# Editing a nanobody against a heavy-metal-associated domain-containing protein

The target is a heavy-metal-associated domain-containing protein, or one domain of it.

Target sequence: MTTLDIKFRYATQPSEAVLLALSGAREVYGIRRINFDREKQTVLVEYDATRLTGAVVANLLRRSGLDIVEELSLIPPPPTPAPAAPAA

Starting nanobody, numbered sequentially rather than by an antibody scheme: QVQLVESGGGLVQSGDSLRLSCTASGRISGFFTVGWYRQAPGKRRELVADIFNFGRINYADSVKGRFTISRDNTKDTVYLQMNSLKPEDTAVYYCNAFDIFSERDYWGKGTQVTVSS

Computed backbone of the complex, before any changes:
């Protein structure tokens, strides 16, 4: 079973109804974990990539009532900011 | 490729009840949500109620306590019981089903509900 992470920014804090809908969707669709960062208004979703795609996950969140505004990159930048790498 | 057919609309008086039905040509339990929207003249289509395939139900605030959504998966049918109808409920009511994997909404052609004062 392959799991992947995907992260989104949302515009409006989720209501209790939204959180309950997401809990139900998690159980049915192979979403392993849903973590909110309320300060940054982001949500991190760990999901079963054999069943779901990132696009389907985004639609699960939106249709459950979460106001998703963008997908965020999870890949950190390289550790060295060396534009002249050969000199280093 | 999924067809939704509504029935049960009509002209009624304020305070009356109506029951809408929507029958699908495919398995209704496979949709992420099934439910009802309505559109009054000059207004945007709005959610009235829906059921997630895991059983959770949402209602618009304007209908809470008066409307009840239900489904019968063996008949591939969704119902909307509308009690204590008001003139403000006058609209075309549309059945909707959303398939999360194809990312498509399916819509019925609508049934008119008219509530006279």

All structures and changes in binding described here come from computation, not measurement.

## 1. F98W

Q: In the binder's CDR3, F98 rests against target R63. Is predicted binding lost with F98W?

A: Yes, it declines steeply, and the starting design remains the reference, meaning the best so far. The mutant cannot be placed reliably on the target. Tryptophan's double ring may be too bulky for this spot.

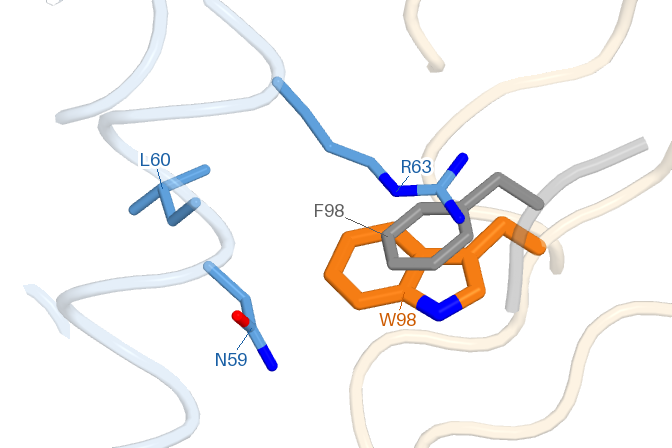
F98W near target N59, L60 and R63, with the old side chain gray, the new one orange and target residues blue. Only one of the repeated predictions is pictured each time, with dashes for its possible hydrogen bonds; the text follows the consensus of the predictions, so the two can differ.

## 2. F54L

Q: In CDR2, binder F54 lies across A21, G24, A25 and V28 of a target helix. Might the F54L mutant be expected to bind more poorly?

A: Yes, much poorer binding is expected, so F54 stays. No dependable binding arrangement emerges. Glycine and alanines leave a shallow patch on the helix, which a flat ring probably covers better than branched leucine.

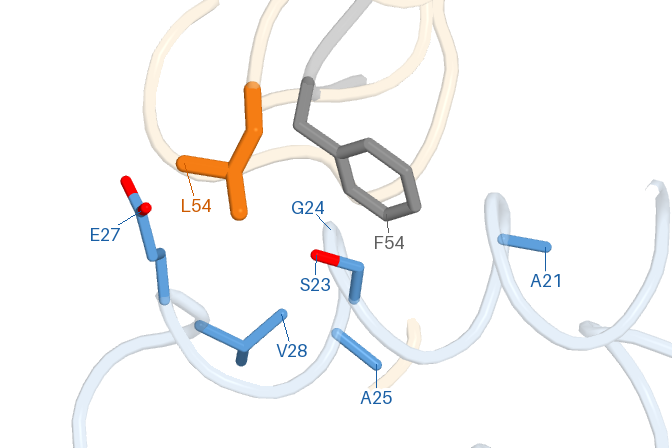
F54L beside target A21, G24, A25 and V28.

## 3. F32N

Q: In CDR1, binder F32 touches target A25, Y29, L60 and R63. Were the binder to carry F32N, how would it fare?

A: Likely far worse than the reference, which is kept. The mutant's position on the target is uncertain. Small, polar asparagine presumably cannot replace a ring that spans two helical stretches of the target.

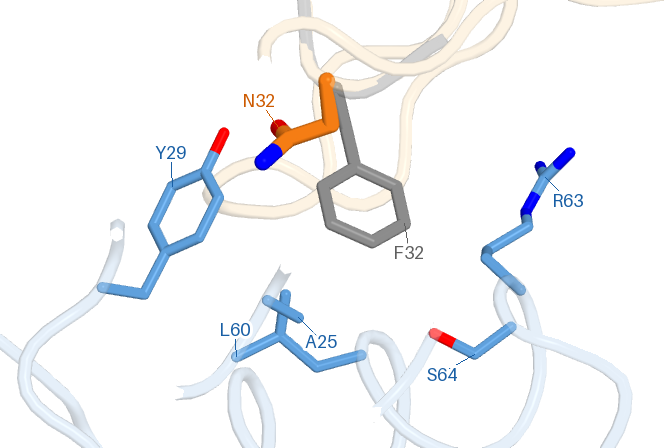
F32N, laid onto the earlier design's pose, among target A25, Y29, L60 and R63.

## 4. I100L

Q: Binder I100, in CDR3, contacts target Y29, N59 and L60. Is I100L harmful or helpful to the complex?

A: Helpful, by prediction, and the mutant becomes the reference. L100 keeps those contacts and also reaches target V56. Leucine is the same size as isoleucine but branches farther from the backbone, a shape that seems to fit this largely nonpolar patch better.

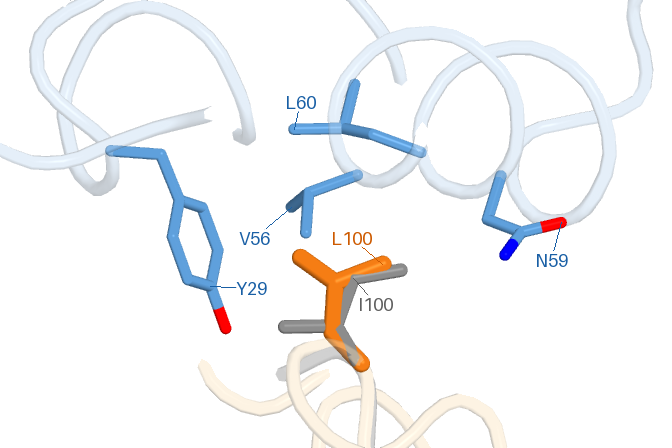
I100L with target Y29, V56, N59 and L60.

## 5. R56V

Q: In the reference, binder R56 of CDR2 lies along target A17, L20 and A21. Is binding lost with R56V?

A: No, a gain is predicted, and R56V joins I100L in the reference. The valine touches target L20 and A21, while binder F54 picks up target Y29. These alanines and leucine offer arginine no charged partner, so a compact hydrophobic residue plausibly suits them better.

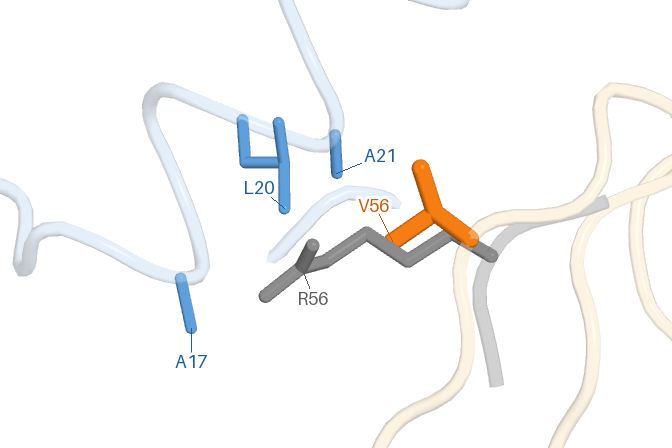
Binder edit R56V facing target A17, L20 and A21.

## 6. F32M

Q: Binder F32 still sits among target A25, Y29, L60 and R63. Might the F32M mutant be expected to bind less well?

A: Yes, weaker binding is expected, and the edit is dropped. M32 retains target Y29, L60 and R63 but misses A25, and binder N53 no longer packs against target Y29. Methionine is hydrophobic, but its flexible chain probably fills the space less completely than a ring.

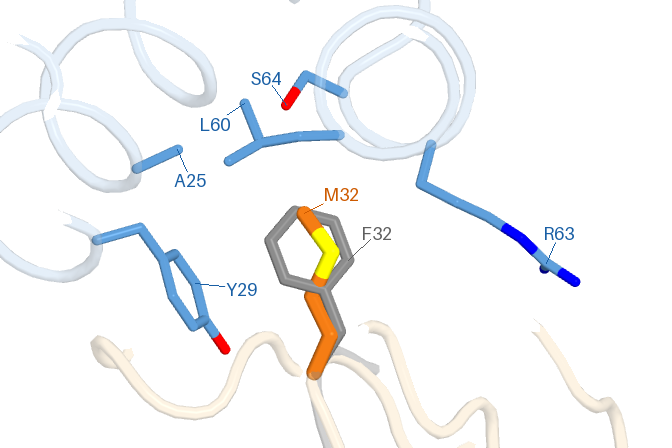
F32M surrounded by target A25, Y29, L60 and R63.

## 7. L100Q

Q: Binder L100 nestles against target Y29, V56, N59 and L60. With L100Q, how would the binder compare with the reference?

A: It is predicted to fare far worse, so leucine stays. The modelling yields no trustworthy complex. Glutamine has similar reach, but burying its amide here would likely cost hydrogen bonds to water without replacing them.

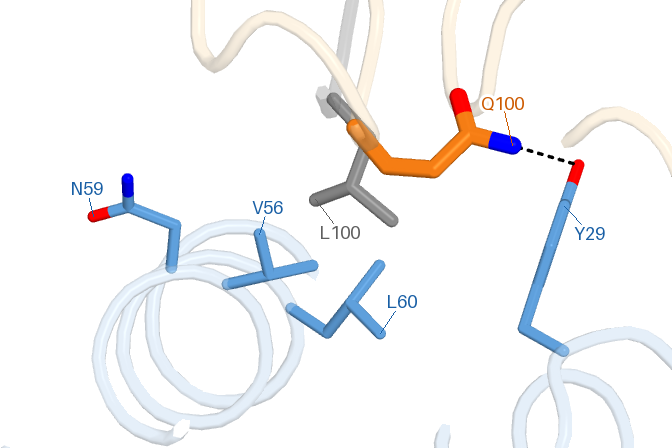
L100Q beside target Y29, V56, N59 and L60.

## 8. F32L

Q: The ring of binder F32 links target A25 and Y29 with L60 and R63. Does F32L harm or help the complex?

A: It harms predicted binding, and the reference stands. Like methionine, leucine holds target Y29, L60 and R63 but loses A25. The shared loss suggests that hydrophobicity alone is insufficient and that the ring's breadth matters.

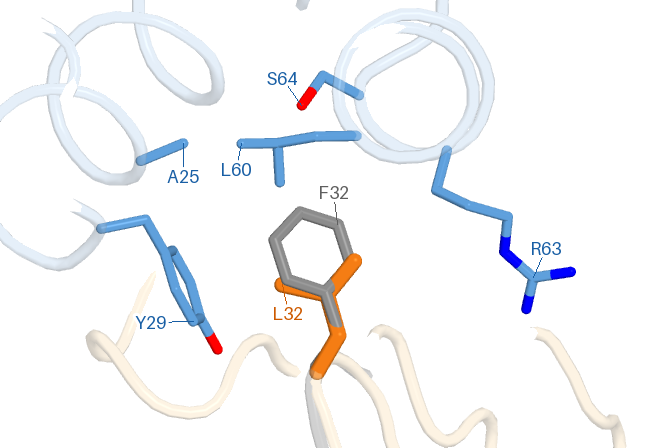
F32L with target A25, Y29, L60 and R63.

## 9. F54L

Q: With I100L and R56V in place, binder F54 covers target Y29 as well as A21, G24, A25 and V28. Is binding lost with F54L in this setting?

A: Yes, predicted binding drops sharply, and F54 is retained. Once more the mutant has no reliable placement. The gains elsewhere apparently cannot make up for removing the flat ring from this helix.

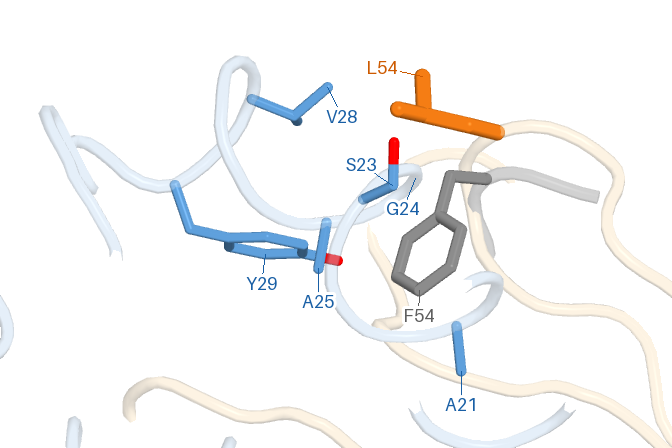
F54L against target A21, G24, A25, V28 and Y29.

## 10. E103Y

Q: Binder E103, in CDR3, forms a hydrogen bond with target N59. Might the E103Y mutant be expected to bind more poorly?

A: No; binding is expected to be similar, and the reference is unchanged. Y103 trades the hydrogen bond for packing against target N59 and R63. Meanwhile binder F32 loses target A25, and binder F52 loses target R63. The gains and losses may simply cancel.

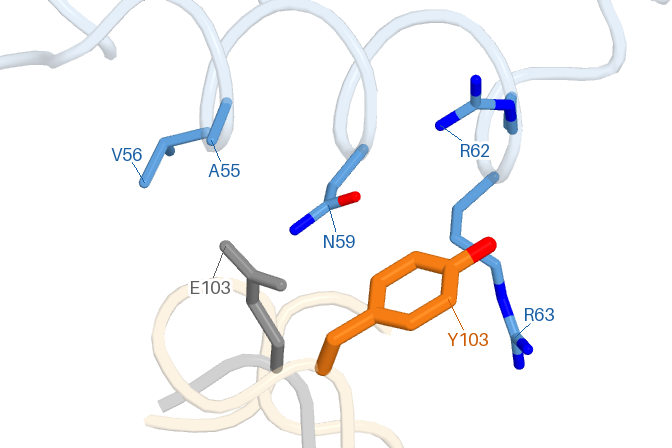
E103Y near target V56, N59, R62 and R63.

## 11. E103D

Q: Binder E103 remains hydrogen-bonded to target N59. Were the binder to carry E103D, how would it fare?

A: Likely better than the reference, so E103D is carried forward. D103 rests against target N59 without the hydrogen bond. The contacts do not explain the gain, though a shorter side chain with the same charge might give up less freedom of motion on binding.

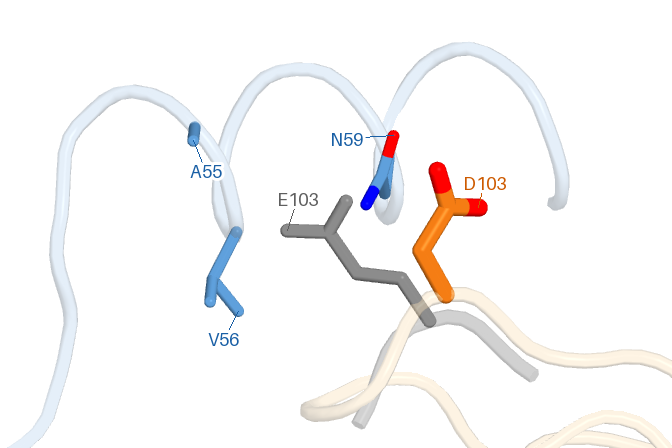
E103D beside target A55, V56 and N59.

## 12. F54Y

Q: Binder F54 spreads over target A21, G24, A25, V28 and Y29. Is F54Y harmful or helpful?

A: Harmful in the prediction, so it is set aside. Y54 keeps these contacts and adds a hydrogen bond to the backbone of target A21. Binder V56 also comes into contact with A21, but binder F32 loses target A25. Accommodating the hydroxyl may shift the packing at a cost that the new bond does not repay.

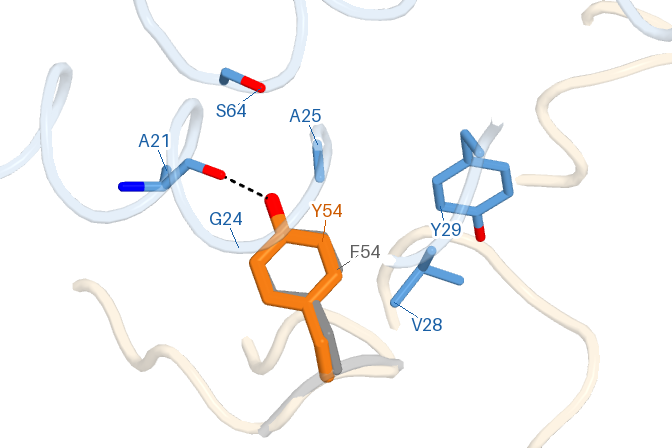
F54Y over target A21, G24, A25, V28 and Y29.

## 13. F98G

Q: Binder F98 leans on target R63. Is binding lost with F98G?

A: Yes, computed binding declines greatly, and the reference holds. G98 only grazes target R63. New backbone hydrogen bonds link binder D99 to target N59 and R63, and binder L100 to N59, but binder L100 and D103 stop packing against N59. Removing the ring probably deprives R63 of a supporting surface and lets CDR3 rearrange.

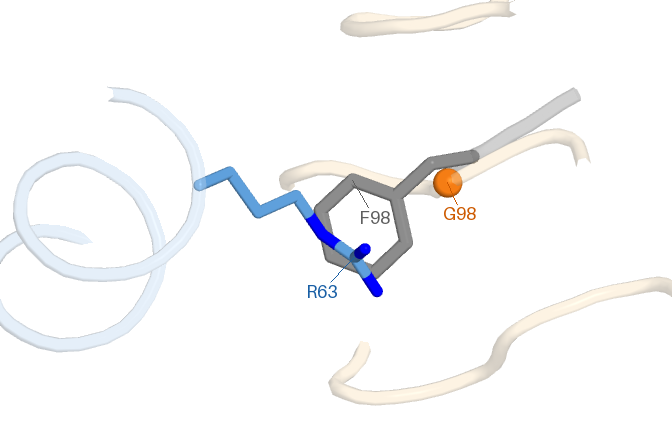
F98G next to target R63.

## 14. F98Y

Q: Target R63 remains the partner of binder F98. Might the F98Y mutant be expected to bind less well?

A: No; it is expected to bind better, and it becomes the reference. Y98 also lies against R63, so the contacts alone do not account for the improvement. Tyrosine's electron-rich ring may pair more favorably with arginine's positive charge while avoiding tryptophan's bulk.

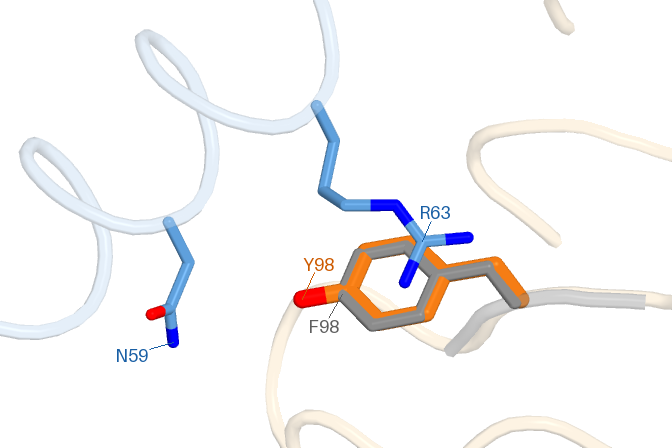
F98Y with target N59 and R63.

## 15. F32K

Q: Binder F32 continues to touch target A25, Y29, L60 and R63. How would a binder carrying F32K fare against the reference?

A: Likely far worse, so F32 stays. No convincing bound structure is found. Lysine removes the ring and would put a positive charge in a largely nonpolar site beside target R63, both probably unfavorable.

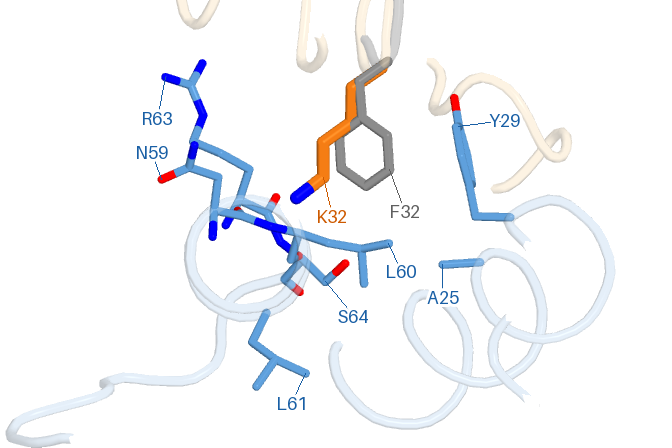
F32K, laid onto the earlier design's pose, amid target A25, Y29, L60 and R63.

## 16. D103H

Q: Binder D103 sits against target N59. Is D103H harmful or helpful to the complex?

A: Neither; it is predicted to be roughly neutral, and D103 is kept. H103 both touches and hydrogen-bonds to target N59. This suggests that the position needs no negative charge and gains little from that bond.

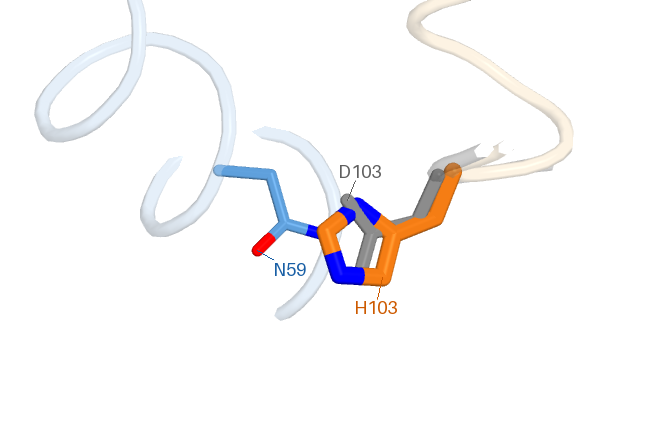
D103H beside target N59.

## The final design

The best design overall is R56V/F98Y/I100L/E103D. It is predicted to bind far better than the starting nanobody, and its interface is modelled with confidence.

Final sequence: QVQLVESGGGLVQSGDSLRLSCTASGRISGFFTVGWYRQAPGKRRELVADIFNFGVINYADSVKGRFTISRDNTKDTVYLQMNSLKPEDTAVYYCNAYDLFSDRDYWGKGTQVTVSS

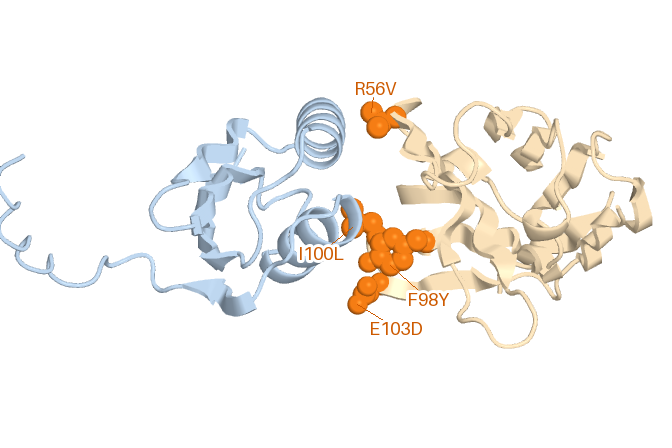
The whole final complex, with the target pale blue, the binder pale orange and the side chains of R56V/F98Y/I100L/E103D as orange spheres.

## What this target wants from a binder

The predictions favor a largely hydrophobic surface laid across the target's helices and its loop residue Y29. Phenylalanine does best at binder position 32, spanning target A25, Y29, L60 and R63, and at binder position 54, covering the shallow patch around target G24. Binder position 98 wants a single aromatic ring against target R63, preferably tyrosine. Leucine is favored at binder position 100, where it reaches target V56, and valine beats arginine at binder position 56, beside target L20. Binder position 103 is tolerant, with aspartate preferred to glutamate and histidine about as good as aspartate.

The modelled interface also includes packing by binder F52 and F101, a hydrogen bond from binder N53 to target Y29, and a salt bridge from binder D105 to target R63, though no mutant tests their importance.

The predictions argue against polar or charged replacements at binder positions 32 and 100, aliphatic substitutes for the rings at 32 and 54, tyrosine at 54, and glycine or tryptophan at 98. Throughout, they favor a well-fitting shape over extra hydrogen bonds.